The target is an alkyl sulfatase C-terminal domain-containing protein from Methanomicrobia.

Target sequence: MKITPGGFGAIDDHFVPFMPISDLLRIMAVRLNATKSLDKDMIVALSLTDMKNRAEPSDYSLHIRTGILEALPKEAETAEFTVATDSLVWKNLGLGKLDPHEAVEKGEVTITGGEPEAFYEFLGLFN

Starting nanobody, numbered sequentially along the chain: DVQLVESGGGLVQPGGSLRLSCAASESISGSLFLAWYRQGPGEQRELVAVIFLSGVPAYADSVKGRFTISRDNAKNMVYLLMSNLRPEDTAVYYCNRNGELPWGQGTQVTVSS

This is the structural model for those sequences.
């Protein structure tokens, strides 16, 4: 199966709000560039600020190791940094529809425990 | 390569119903999304319905409440149940997996009195 950013970019913007986070994270796992991530072993915490009082989980542990992304719906016990953002913003980032530099500059994404450059590098591991 | 073959189109009166089928040549159980698009005369192809790996569907506003997308992974089939059809639903309907090429030939739906 060929995985390219353009393939999932075919989902019209109107449909993005209805995509569950679990499906977006699965898309990201498939898009993880194996070569770029083969020597990585890192955990990033994702906190979805608009999901706190909903049935879906608001916190995810995003663990990359040896070319594989494991996304678990739980607070990360250790993490290199935390990404705090709205679920729609996260989905647009994961689908390649939103520039992460703009999102951080405009305050749509907050990085704690690390620098924004680490966040850009993290997203750069995905095709 | 996964090949997708659409069928079930036809001529129907306004208010009528049709069920479109999409047969896949390979397993669709791992597909991240499956979708129906349509292209009317002189129009661009538009996304009509999507069903995600989780099983959650989403629909264009123009068909919400009238169309139902479903998938049967065991049979490698995707369906679009269309009810209360209107003349503006006239189009060639295409099934697609993950937004990938190639597109199939589609199935014509014509809603006319």
């Amino acid at each position: 199966m060929k995985i390219t950013p353009g393939g999932f970019g075919a989902i019209d913007d109107h449909f993005v709000p209805f995509m569950p986070i679990s499906d977006l994270l699965r898309i990201m796992a498939v898009r993880l560039n194996a070569t770029k991530s083969l020597d990585k072993d890192m955990i990033v915490a994702l906190s979805l600020t608009d999901m706190k009082n909903r049935a879906e989980p608001s916190d995810y542990s995003l663990h990359i190791r040896t070319g594989i992304l494991e996304a678990l719906p739980k607070e990360a016990e250790t993490a290199e940094f935390t990404v705090a953002t709205d679920s729609l913003v996260w989905k647009n980032l994961g689908l390649g529809k939103l520039d992460p530099h703009e999102a951080v500059e405009k305050g749509e994404v907050t990085i704690t425990g690390g620098e924004p450059e680490a966040f850009y590098e993290f997203l750069g591991l995905f095709n | 390569d996964v090949q997708l073959v659409e069928s079930g189109g036809g001529l129907v009166q306004p208010g009528g119903s049709l069920r479109l089928s999409c047969a896949a040549s390979e397993s669709i159980s791992g597909s991240l999304f499956l979708a129906w698009y349509r292209q009317g005369p002189g129009e661009q192809r538009e996304l009509v319905a999507v069903i995600f790996l989780s099983g959650v569907p989403a629909y264009a506003d123009s068909v919400k409440g009238r169309f139902t997308i479903s998938r049967d992974n065991a049979k490698n089939m995707v369906y679009l149940l269309m009810s209360n059809l209107r003349p503006e639903d006239t189009a060639v309907y295409y099934c697609n997996r993950n937004g990938e090429l190639p597109w199939g030939q589609g199935t014509q739906v014509t809603v006319s009195s």

All structures and binding outcomes described here are computer predictions, not laboratory measurements.

## Variant 1: F52I/V56I/G99T

In the binder's CDR2, F52 lies against target M19, P20 and D23, and V56 against P20; in CDR3, G99 grazes target G7 and A10. The modelled interaction gets much weaker, and the starting design remains the running best. No reliable pose emerges. Losing the ring at 52 may matter, but simultaneous mutations obscure the cause.

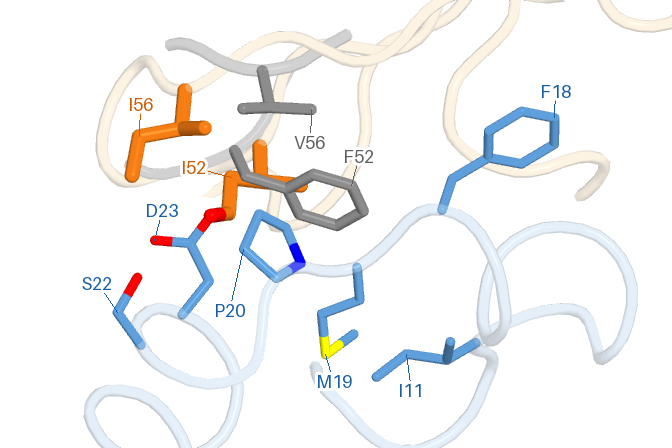
F52I and V56I near target M19, P20 and D23, with old side chains gray, new ones orange and target residues blue. The close-ups each come from a single predicted structure, whose polar contacts are dashed; the text goes by what most predictions agree on, which may be fewer bonds.

## Variant 2: F33V/F52Y/S54N

F33, in CDR1, contacts target F8 and I11. F52 covers target M19, P20 and D23, while S54 hydrogen-bonds to D23 through backbone and side chain. The result is a large predicted loss, with no dependable placement. Nonpolar and polar contacts are disturbed together, so neither can be singled out.

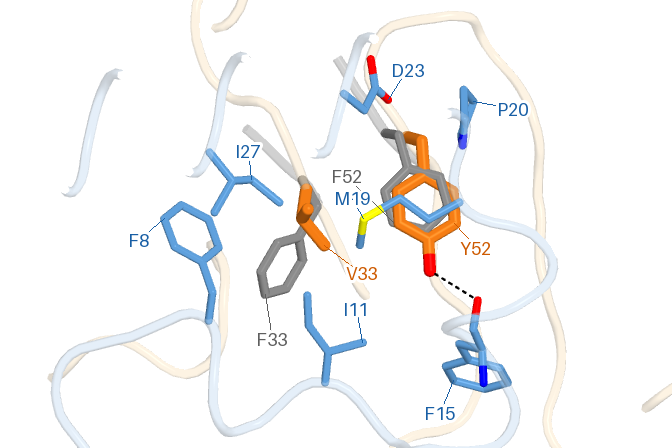
F52Y and F33V among target F8, I11, M19, P20 and D23.

## Variant 3: E100N

E100, in CDR3, has no consistent contact with the target. Predicted binding is essentially unchanged, so the mutation is not kept. Asparagine finds no steady partner either, suggesting that this charge contributes little.

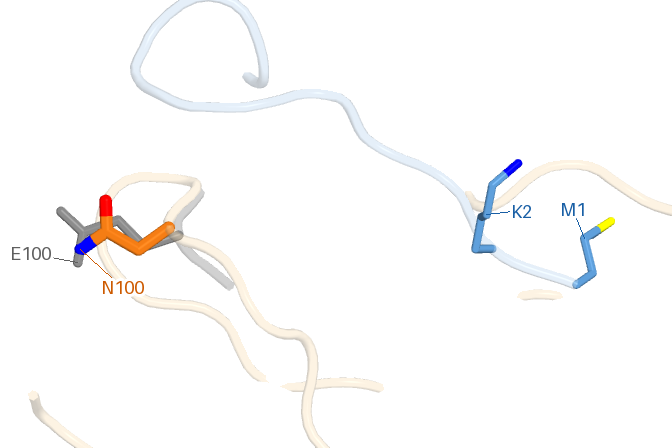
E100N beside target M1 and K2.

## Variant 4: G99F

G99, which has no side chain, only brushes target G7 and A10. This variant is a better predicted binder and becomes the running best. The new ring settles against target A10 and I11, while binder F33 gains target M19 and I27, and binder F52 gains I11. Phenylalanine probably fills vacant nonpolar space and helps its neighbours seat.

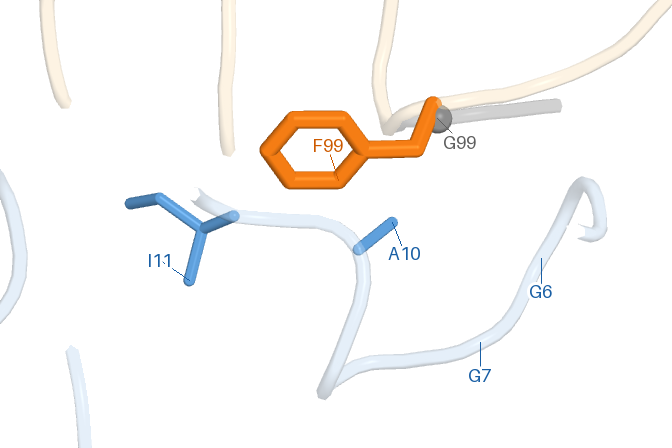
G99F with target G7, A10 and I11.

## Variant 5: A58R

The methyl group of A58, in CDR2, rests on target F15 and F18. With arginine, the design is expected to be a much weaker binder and is set aside. It cannot be placed with confidence; a long, charged side chain probably fits poorly against these rings.

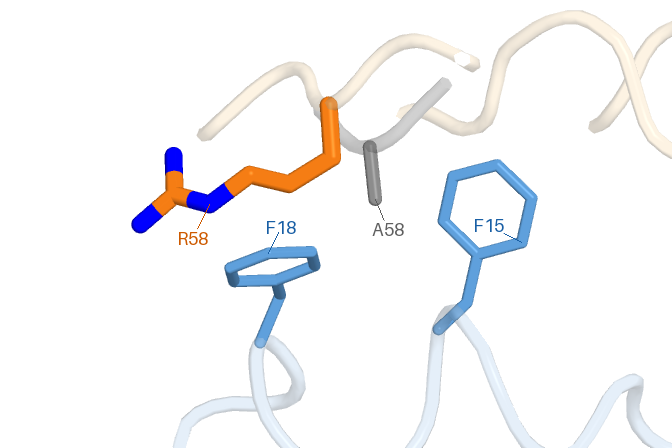
A58R next to target F15 and F18.

## Variant 6: Y59F/N98S/L101S

The backbone of CDR2 residue Y59 hydrogen-bonds to target H14, while N98 and L101 in CDR3 skim target G6 and K2, respectively. The modelled interaction gets weaker, and the running best stands.

F59 merely grazes target H14 and F15, S98 meets target F8, and S101 has no steady contact. Binder L32 also loses target R26 and V30, and binder F33 loses M19. Such scattered losses suggest that the whole binder shifts.

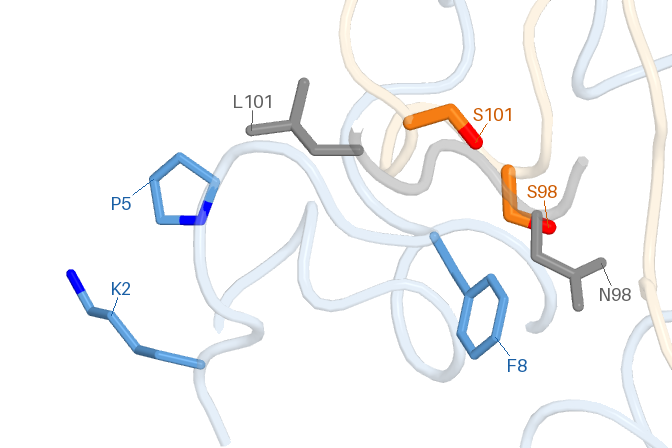
N98S and L101S near target K2, P5 and F8.

## Variant 7: F52V

In the running best, F52 spans target I11, F18, M19, P20 and D23. Valine alone brings a large predicted loss and is rejected. No credible pose remains, probably because a short, branched side chain cannot cover the surface that the flat ring does. This could also account for variant 1.

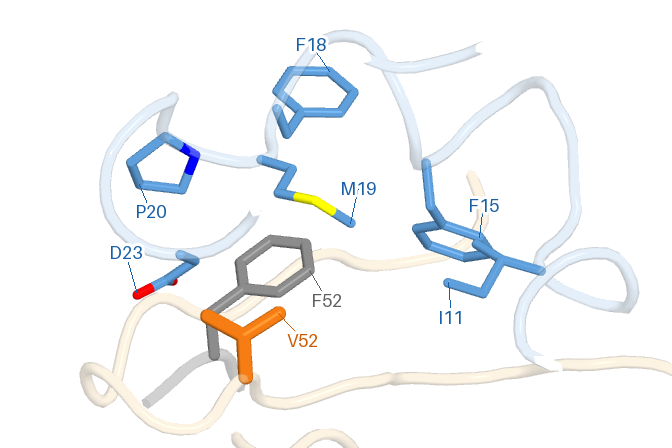
F52V facing target I11, F18, M19, P20 and D23.

## Variant 8: V50T/A58S/F99T

V50, in CDR2, touches target F15; A58 touches F15 and F18; and F99 lies on target A10 and I11. The variant is a far poorer predicted binder and is dropped. Its placement is uncertain. Each mutation puts a hydroxyl at a nonpolar contact, where shedding water may cost more than the contact repays.

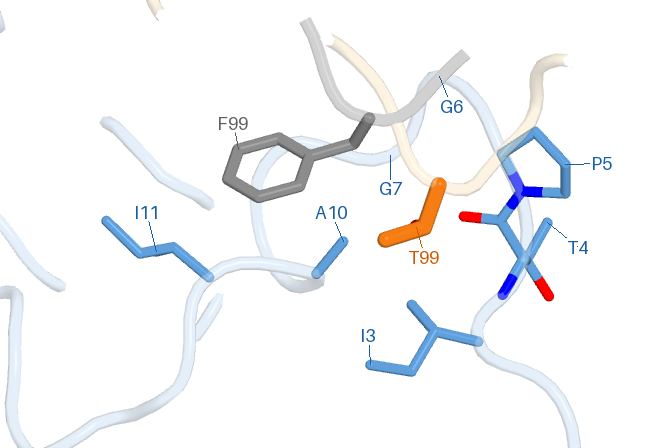
F99T near target A10 and I11, with the variant laid onto the earlier design's pose.

## Variant 9: S54F/Y59L/F99V

S54 hydrogen-bonds to target D23, Y59's backbone bonds to target H14, and F99 covers target A10 and I11. Predicted binding falls sharply, leaving the running best in place. The model finds no convincing pose. Losing the serine hydroxyl or shrinking residue 99 could each contribute.

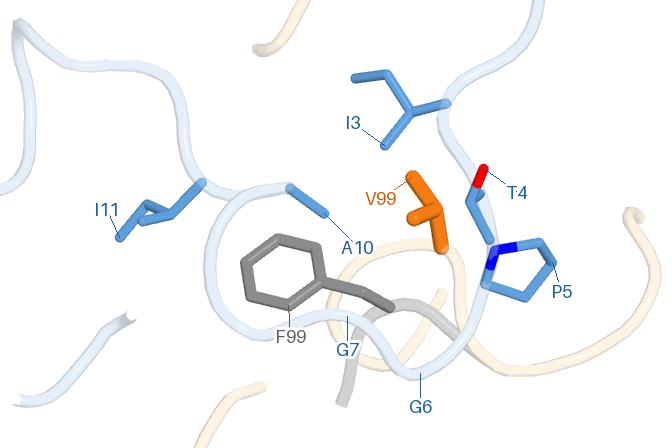
F99V near target A10 and I11, superimposed on the earlier design's pose.

## Variant 10: E100I

E100 now lightly touches target P5 and G6. Isoleucine makes no appreciable difference to predicted binding and is not adopted. It reaches target M1, but binder framework residue L47 loses target D12 and binder F99 loses A10, so the changes may cancel.

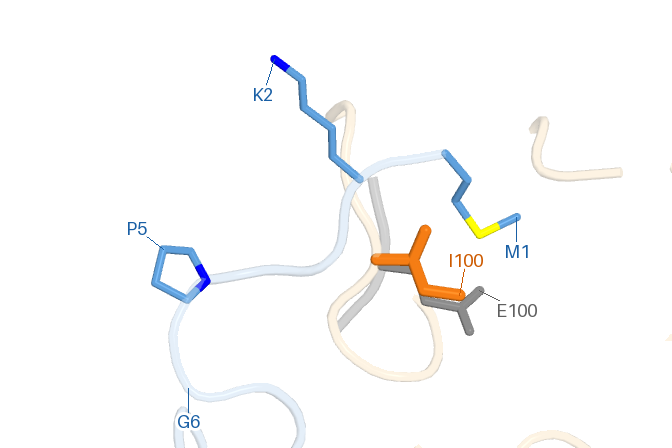
E100I among target M1, K2, P5 and G6.

## Variant 11: L32E/F52I/F99L

L32, in CDR1, sits against target R26, I27 and V30. F52 covers target I11, F18, M19, P20 and D23, and F99 meets A10 and I11. The modelled interaction weakens greatly, and none of the mutations is kept. There is no trustworthy pose. Glutamate could in principle pair with R26, but it brings charge beside nonpolar residues just as both rings disappear.

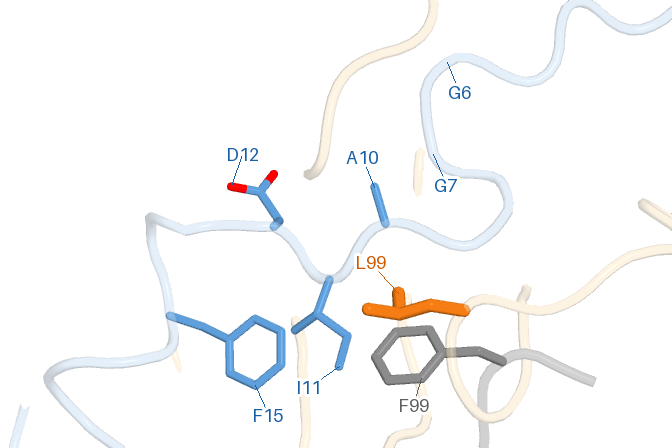
F99L beside target A10 and I11.

## Variant 12: S54N

S54 holds target D23 with both its backbone and its hydroxyl. This single mutation gives a much poorer predicted binder and is discarded. N54 contacts target P20 instead of bonding to D23, and binder F52 loses D23 too. Asparagine can donate hydrogen bonds, but its longer side chain apparently lacks the geometry this site needs.

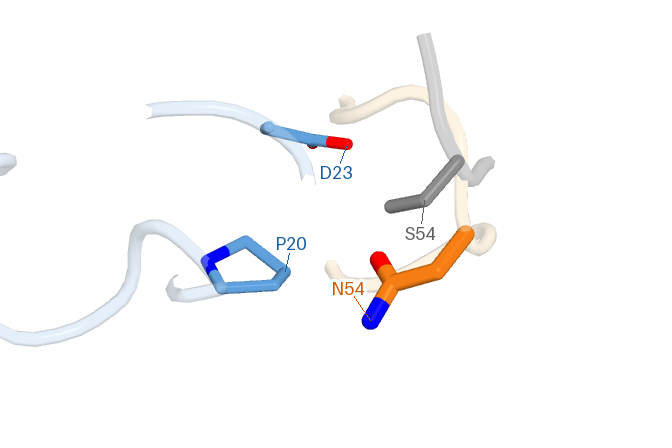
S54N with target P20 and D23.

## Variant 13: S54G/F99L/E100Y

S54 bonds to target D23, F99 rests on target A10 and I11, and E100 skims target P5 and G6. A large predicted loss follows, so the running best is unchanged.

G54 keeps only the backbone bond, L99 moves to target G7 and F8, and Y100 grazes G6. Binder L32 loses target R26, and binder F52 loses D23. As in variant 12, the missing serine hydroxyl is a plausible cause, though here it is not isolated.

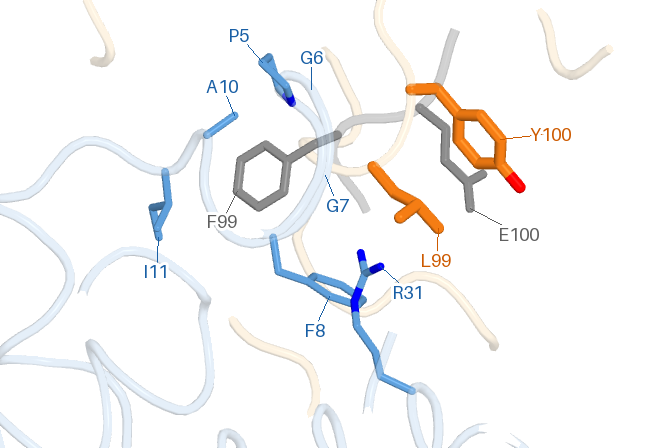
F99L and E100Y near target G6, G7, F8, A10 and I11.

## Variant 14: L53F

L53, in CDR2, hydrogen-bonds to target D23 through its backbone. The modelled interaction gets stronger, and F53 joins the running best. The backbone bond survives and the ring lies against target R26, although binder F99 loses target A10. An aromatic face suits arginine's flat, positively charged group, which may explain the gain.

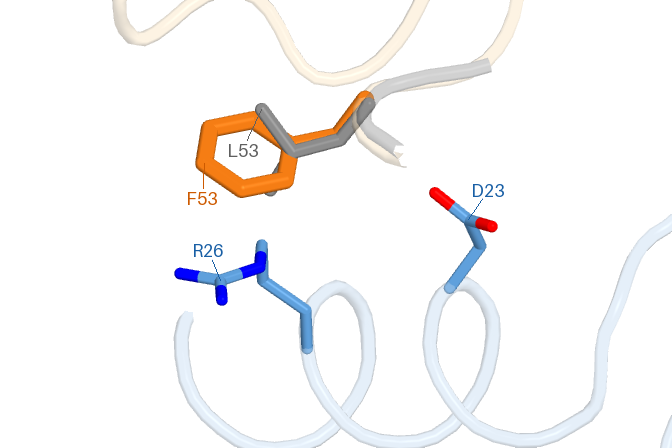
L53F with target D23 and R26.

## Variant 15: L32H/F53R/F99Y

L32 contacts target F8, R26, I27 and V30, and F53 engages D23 and R26. F99 now touches target F8 and I11, and its backbone hydrogen-bonds to target T4. The variant is expected to be a far weaker binder and is not kept. No pose is well supported. Arginine may repel target R26, and the other mutations add polarity at nonpolar contacts.

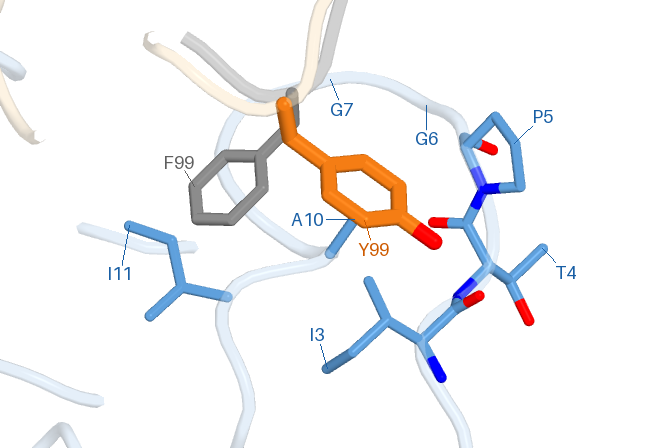
F99Y near target T4, A10 and I11.

## Variant 16: L101I

L101 forms a backbone-to-backbone hydrogen bond with target K2. Predicted binding stays about level, and leucine is retained. I101 has no steady target contact, which suggests that this bond is dispensable.

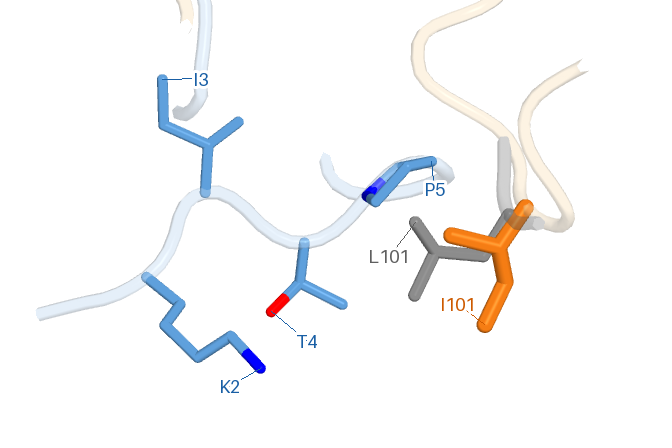
L101I alongside target K2, I3, T4 and P5.

## Variant 17: A58L

A58 sits against target F15 and F18. Leucine makes the modelled interaction much weaker and is not carried forward. It still touches both rings, but binder F33 loses target I11, M19 and I27. The extra bulk probably props the surfaces apart. Together with A58R, this points to a size limit that even a nonpolar residue must respect.

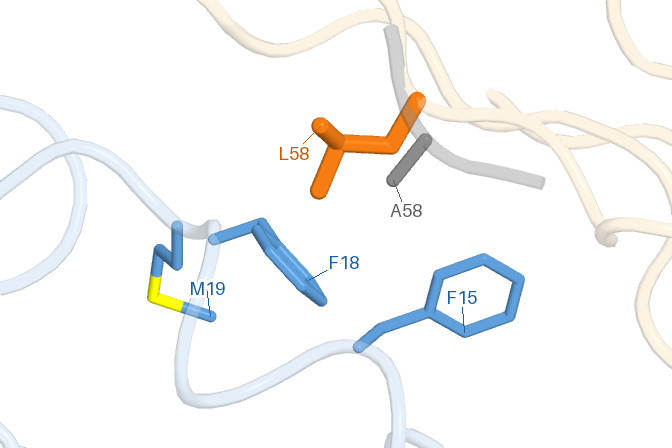
A58L against target F15, F18 and M19.

## Variant 18: V56T/A58G/N98D

V56 touches target P20, A58 touches target F15 and F18, and N98 touches target F8. Together the mutations give a predicted gain, and all enter the running best.

T56 and D98 keep those partners, while G58 only brushes the rings. Binder F99 gains target G7 and A10, but binder F33 loses M19 and I27, and binder F52 loses P20. Glycine may allow a closer approach, but these mixed changes do not establish which mutation helps.

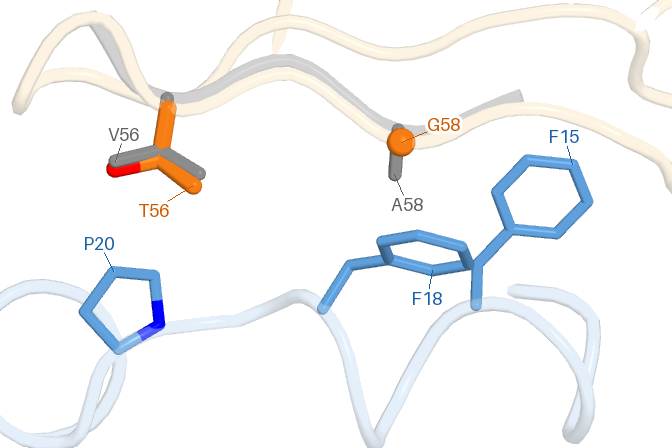
V56T and A58G near target F15, F18 and P20.

## Variant 19: F53E/P57L/G58A

F53 lies on target R26 and bonds to D23 through its backbone. P57, also in CDR2, grazes target F18, and G58 grazes F15 and F18. The design is a much poorer predicted binder, so the running best holds.

E53 keeps its contacts and forms a salt bridge with target R26, but sits near the negatively charged D23. L57 has no steady partner, and A58 rests on both rings again. Binder L47 gains a backbone bond to target D12. Binder F52 trades target I11 and F18 for P20, and binder F99 loses its backbone-to-backbone bond with T4. Repulsion and shifted packing may outweigh the salt bridge.

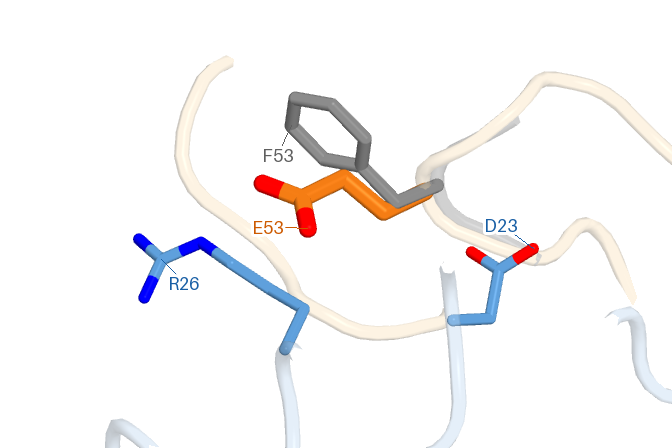
E53 from the F53E mutation, beside target D23 and R26.

## The resulting design

The best design overall is variant 18, carrying L53F/V56T/A58G/N98D/G99F. It is expected to be a much stronger binder than the starting nanobody, and its interface is modelled with confidence.

Final sequence: DVQLVESGGGLVQPGGSLRLSCAASESISGSLFLAWYRQGPGEQRELVAVIFFSGTPGYADSVKGRFTISRDNAKNMVYLLMSNLRPEDTAVYYCNRDFELPWGQGTQVTVSS

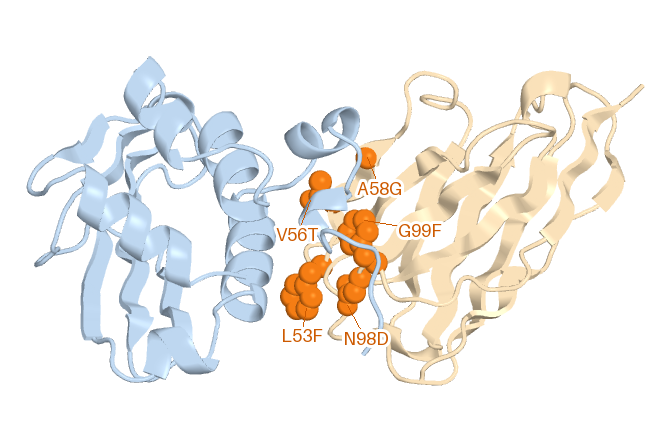
The whole final complex, with the target pale blue, the binder pale orange and side chains that differ from the start as orange spheres.

## What this target wants

The predictions favor broad nonpolar coverage. Binder F52 spans target I11, F18, M19 and D23, and binder F99 covers G7, F8, A10 and I11 while its backbone bonds to T4. Phenylalanine is preferred at both, although replacements for F99 appear only in combinations. Binder L32 and F33 add nonpolar contact around target F8, and L47 and V50 meet target F15.

Around target D23 and R26, the predictions favor serine at binder position 54 for its hydrogen bonds and phenylalanine at 53 to lie against the arginine. Position 58 does best small, as alanine or, alongside T56 and D98, glycine. Positions 100 and 101 tolerate the single mutations tried, without predicted benefit.

The modelled results argue against bulk at 58, shrinking the ring at 52 and giving up the serine at 54. Less directly, they discourage polar groups at 32 and 50, and charge at 53, where acidic and basic target residues sit side by side.